The site on this polymerase beta nucleotidyltransferase domain-containing protein posed a mixed chemical problem: its helices and loops set greasy side chains among acidic and basic ones. A binder had to cover the former without burying the latter unpaired.

Target sequence: MDMECLKKEILKRLDPLEPEAIIIFGSHAWGNPGNDSDLDIYVVTNDDFIPQNYKEKKEITLKVSRAIRDLQRHIPIDIMTHTKKMHQKFVEMNTLFSQSIMQKGIRLK

Starting nanobody: QLQLVESGGGLVQAGGSMRLSCAASRNVKGYLMGWHRQAPGKQRELVAKIFFESAYYADSVKGRFTISRDNTKNTVYLQMNSLKVEDTAVYYCAAENLRSGASYWGQGTQVTVSS

All structures and binding changes here were computed predictions, not measurements. Numbering runs sequentially along each chain rather than by an antibody scheme, and residues belong to the binder unless assigned to the target. Each candidate was made from, and compared with, the best design so far, called the parent sequence.

## Candidate 1

G30->D replaced a CDR1 glycine that grazed target H74, while Y56->F removed the hydroxyl from a CDR2 ring lying against target E4. With both in place, the binder was predicted to roughly match the parent sequence, so neither was kept. D30 hydrogen-bonded to target H74 and F56 preserved the ring's contact, suggesting that the hydroxyl was dispensable.

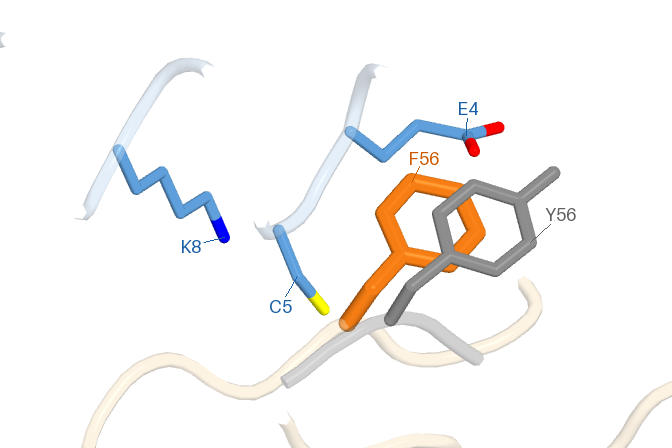
Y56->F beside target E4, C5 and K8, with the old side chain gray, the new one orange and target residues blue. Here and below, any dashes link polar atoms that lie close in one sampled model; only those that persist from model to model count as bonds in the text.

## Candidate 2

F52->T removed a CDR2 ring that rested on target E9, L71 and H74. The mutation was predicted to be highly detrimental to binding. No reliable pose emerged, but a small, polar threonine probably could not cover the same surface.

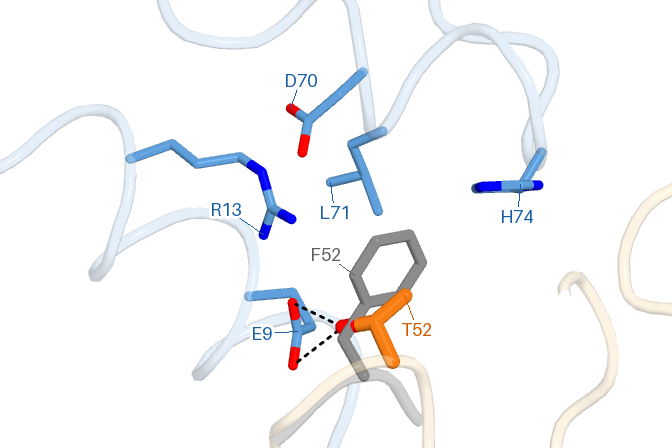
F52->T near target E9, L71 and H74.

## Candidate 3

F51->R and F52->I replaced neighboring rings, the first touching target L6, L71 and I75, the second target E9, L71 and H74. The result was a steep decline in predicted binding. The binder's placement was uncertain; charge in a greasy patch, loss of the F52 ring, or both could have been responsible.

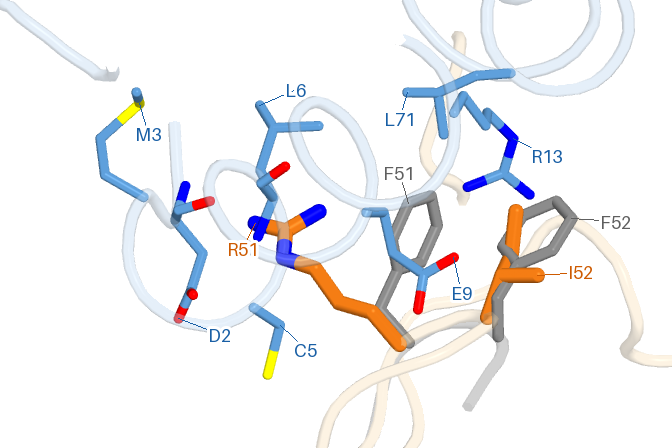
F51->R and F52->I, laid onto the earlier design's pose, near target L6, E9 and L71.

## Candidate 4

S54->I changed a CDR2 serine that nestled against target C5, K8 and E9, hydrogen-bonding to that glutamate through backbone and side chain. This binder was predicted to fall far short of the parent sequence. It had no dependable pose, though isoleucine plausibly crowded the helix and could not replace the hydroxyl's bond.

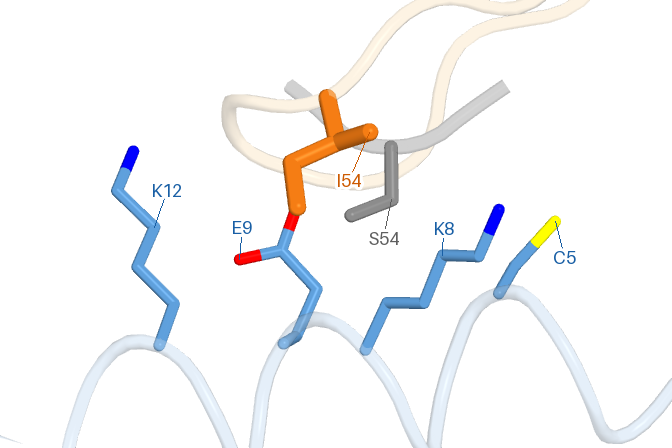
S54->I beside target C5, K8, E9 and K12.

## Candidate 5

S54->N put a polar replacement at the same contact with target C5, K8 and E9. It was predicted to be severely harmful to binding. The geometry was unresolved, but polarity alone seemed insufficient: serine's small size probably mattered too.

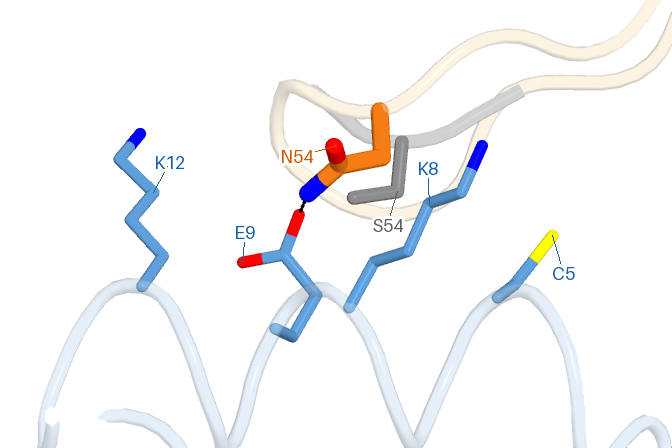
S54->N beside target C5, K8, E9 and K12.

## Candidate 6

Y56->E exchanged the ring against target E4 for an acid. Predicted binding hardly shifted, and the parent sequence stood. E56 touched target E4 and C5 and formed a salt bridge with target K8, a gain perhaps cancelled by repulsion from target E4.

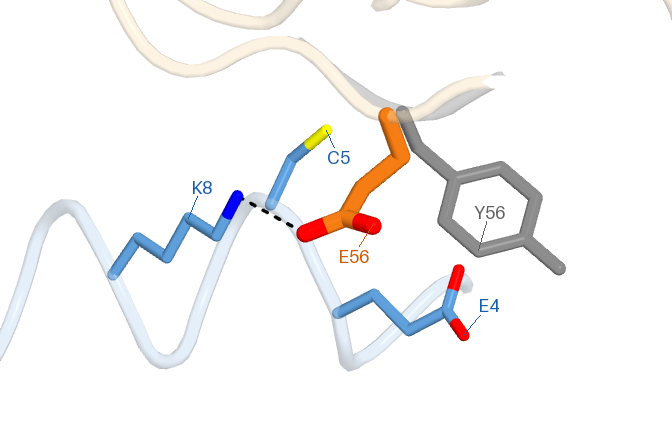
Y56->E near target E4, C5 and K8.

## Candidate 7

G30->N altered the glycine skimming target H74, and F51->I the ring on target L6, L71 and I75. With this pair, the binder was predicted to greatly underperform the parent sequence. No trustworthy pose was available to separate the effects of added bulk at 30 and branching near the backbone at 51.

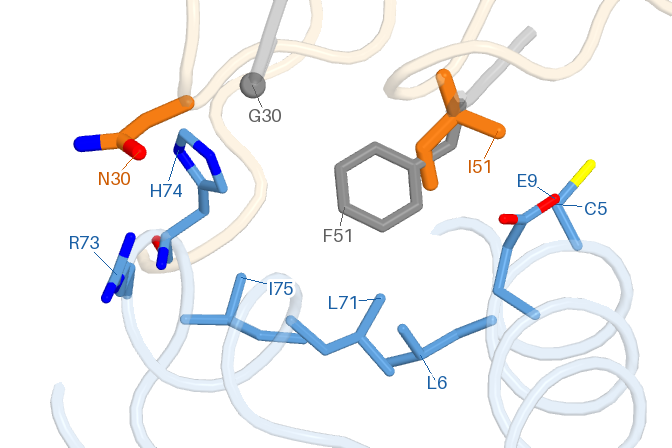
F51->I and G30->N near target L6, L71, H74 and I75.

## Candidate 8

G30->L alone enlarged the glycine at the edge of target H74. It was predicted to be detrimental to binding. L30 settled against that histidine, but F52 lost contact with target L71, and R99 in CDR3 lost its hydrogen bond to the backbone of target Q72. The added bulk may have nudged the binder out of position.

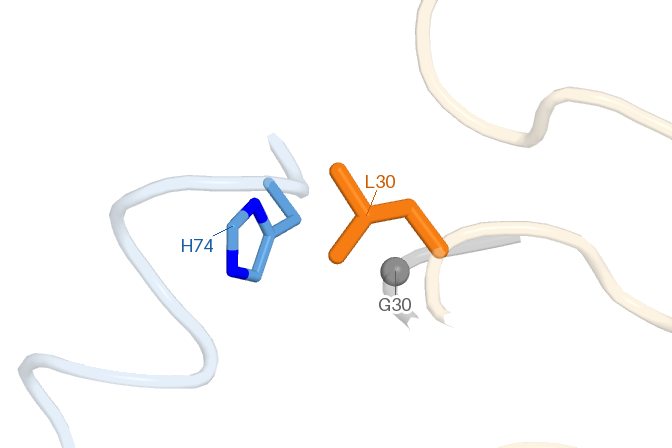
G30->L beside target H74.

## Candidate 9

E53->D shortened a CDR2 acid that made a salt bridge with target K12 and a backbone hydrogen bond to target E9. There was essentially no shift in computed binding, and E53 stayed. Aspartate preserved both interactions, suggesting that either length served.

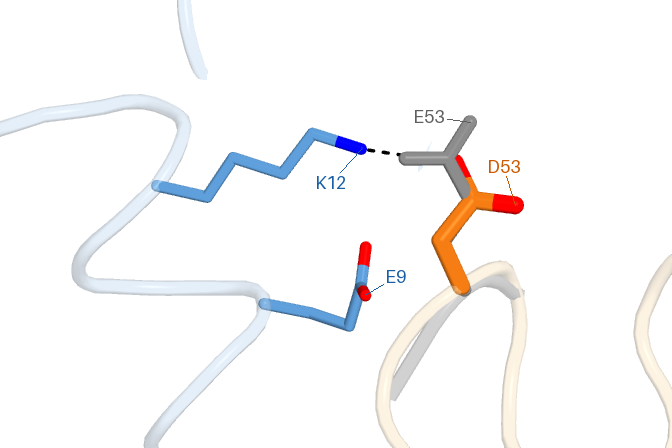
E53->D beside target E9 and K12.

## Candidate 10

K49->W replaced a CDR2 lysine that lay against target D2 and formed salt bridges with target D2 and E4. The binder was predicted to trail the parent sequence badly. It could not be placed reliably, but a bulky, neutral ring presumably left those acids without a partner.

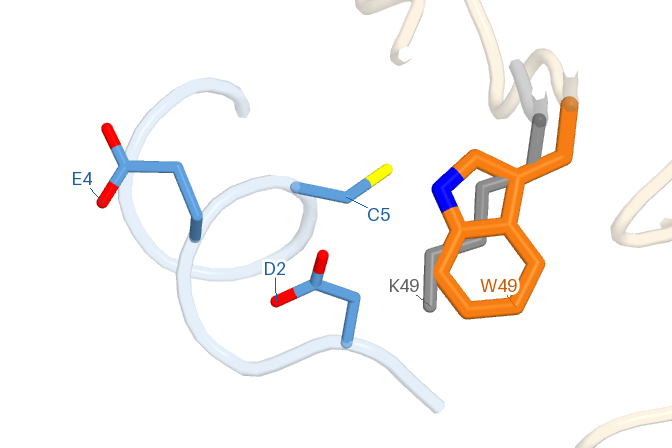
K49->W near target D2, E4 and C5.

## Candidate 11

G30->R, at the glancing contact with target H74, accompanied E53->D, at the contact with target E9 and K12. Together they were predicted to be very damaging to binding, and the pose was uncertain. Because E53->D alone had been neutral, arginine's bulk or charge was the likelier cause.

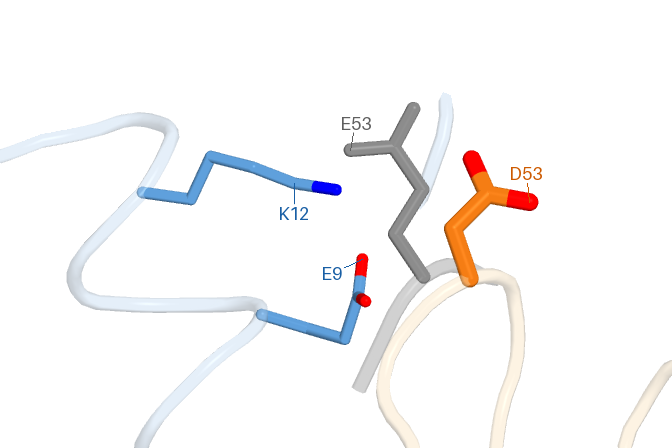
E53->D with target E9 and K12.

## Candidate 12

This candidate combined F52->I, S54->L, A55->R and L98->Y. F52 had touched target E9, L71 and H74, and S54 target C5, K8 and E9; A55 had made a backbone hydrogen bond to target K8, and L98 in CDR3 had leaned on target I75. Predicted binding dropped sharply, leaving no credible pose. Earlier results cast suspicion on positions 52 and 54, but no mutation could be judged separately.

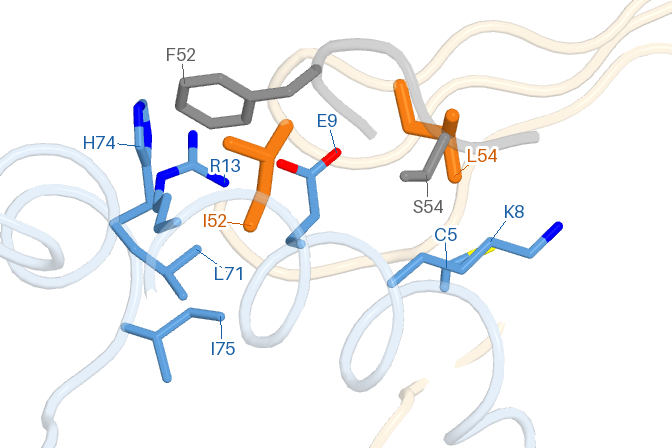
F52->I and S54->L near target C5, K8, E9, L71 and H74.

## Candidate 13

K29->I changed a CDR1 lysine with no lasting target contact, and F51->L the ring on target L6, L71 and I75. With both in place, the binder was predicted to outbind the parent sequence, and both were carried forward. I29 lay against target H74 and made a backbone hydrogen bond to it, while L51 touched target C5, L6 and I75. The new CDR1 contact, a better fit for leucine, or both might have explained the gain.

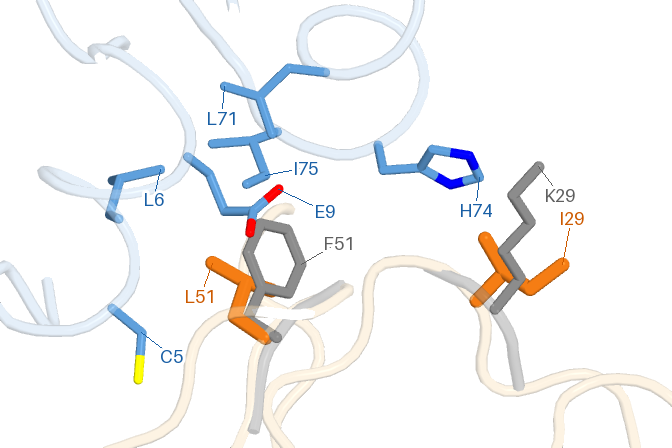
F51->L and K29->I near target C5, L6, H74 and I75.

## Candidate 14

S54->D replaced the serine bonded to target E9. R99->K replaced an arginine that, in the new parent sequence, touched target P76 and hydrogen-bonded to the backbone of target Q72 and R73. The pair was predicted to be strongly detrimental to binding.

D54 formed salt bridges with target K8 and K12, but sat near the like charge of target E9 and no longer bonded to it. K99 kept only the proline contact. Elsewhere, L51 lost target L6 and I75, while K49 and Y56 gained contact with target C5. The interface seemed to have shifted at a cost the new salt bridges could not repay.

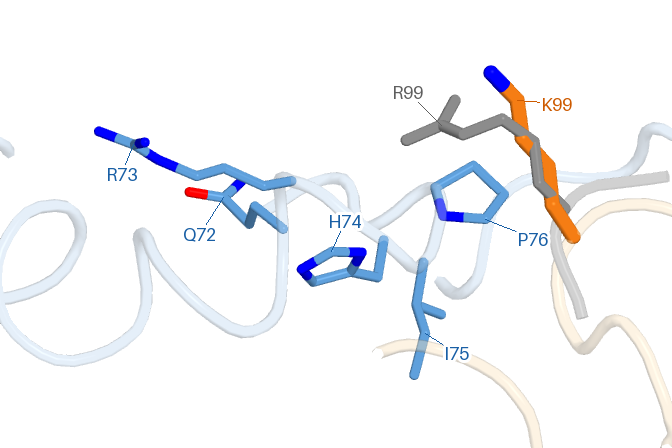
R99->K near target Q72, R73 and P76.

## Candidate 15

Y31->L, A55->P, L98->Y and G101->K came together. Y31 and G101 had no persistent target contacts, A55 made a backbone hydrogen bond to target K8, and L98 touched target I75. Predicted binding improved, and all four entered the parent sequence.

Y98 retained target I75, reached target M1 and D2, and hydrogen-bonded to that aspartate's backbone. K101 lay against target N35 and bonded to its backbone. P55 preserved the existing bond, and L31 remained unengaged. The broader CDR3 footprint was a plausible explanation, although no mutation was isolated.

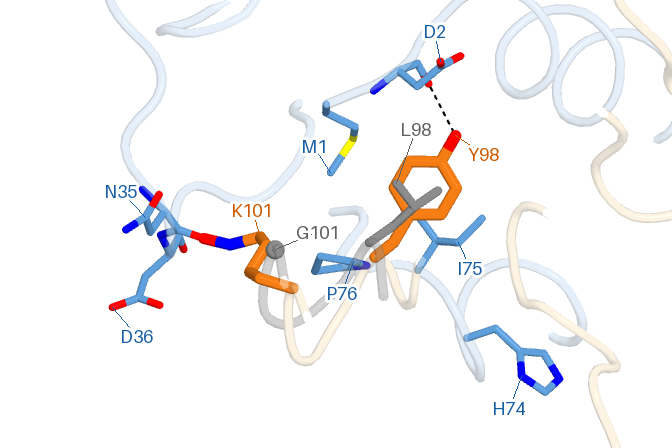
L98->Y and G101->K near target M1, D2, N35 and I75.

## Candidate 16

S100->T added a methyl group to a CDR3 residue lacking any stable target contact. This binder was predicted to outperform the parent sequence, and the mutation was kept. T100 likewise made no steady contact, although K49 gained one with target C5. The contacts did not clearly explain the improvement; threonine may have steadied the loop.

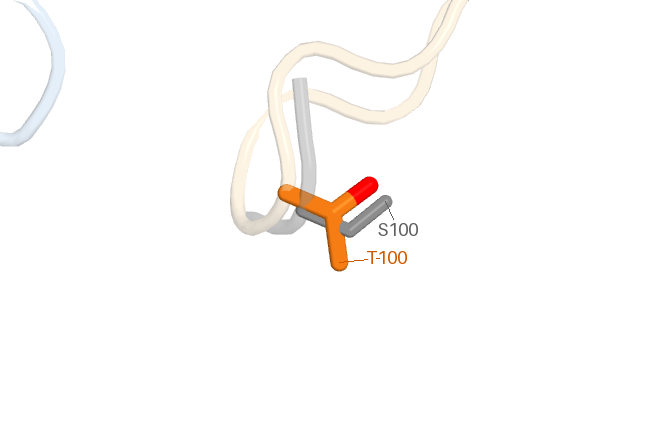
S100->T, with no target residue close enough to be drawn.

## The resulting design

Candidate 16 was the best overall, with predicted binding far better than the starting nanobody's. It carried K29->I, Y31->L, F51->L, A55->P, L98->Y, S100->T and G101->K.

Final sequence: QLQLVESGGGLVQAGGSMRLSCAASRNVIGLLMGWHRQAPGKQRELVAKILFESPYYADSVKGRFTISRDNTKNTVYLQMNSLKVEDTAVYYCAAENYRTKASYWGQGTQVTVSS

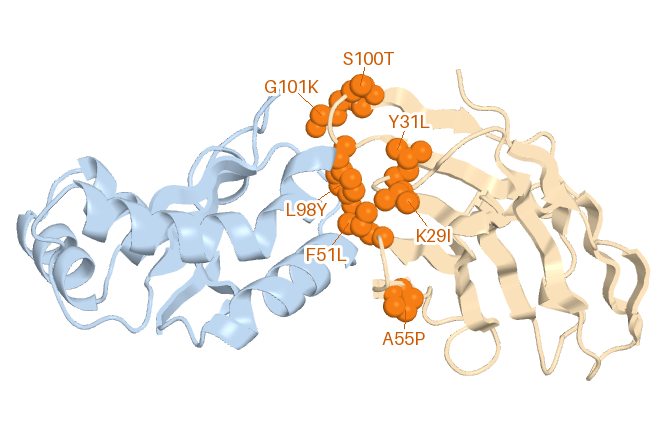
The whole final complex, with the target pale blue, the binder pale orange and side chains that differ from the start as orange spheres.

The predictions favored an interface carried by CDR2: a positive charge at 49 for target D2 and E4, a hydrophobic leucine or phenylalanine at 51 for target L6 and I75, and an aromatic ring at 52 for target L71 and H74. Either acid at 53 paired with target K12, while 54 called for serine's small hydroxyl beside target E9. Position 56 was more forgiving. In CDR3, the favored design used Y98, R99 and K101 to hydrogen-bond to the target's backbone, with threonine at 100.

The predictions argued against enlarging S54, removing the F52 ring, trading K49 for a neutral ring, or placing leucine or, probably, arginine at 30. They also gave no reward for new salt bridges that brought a binder acid close to one of the target's own.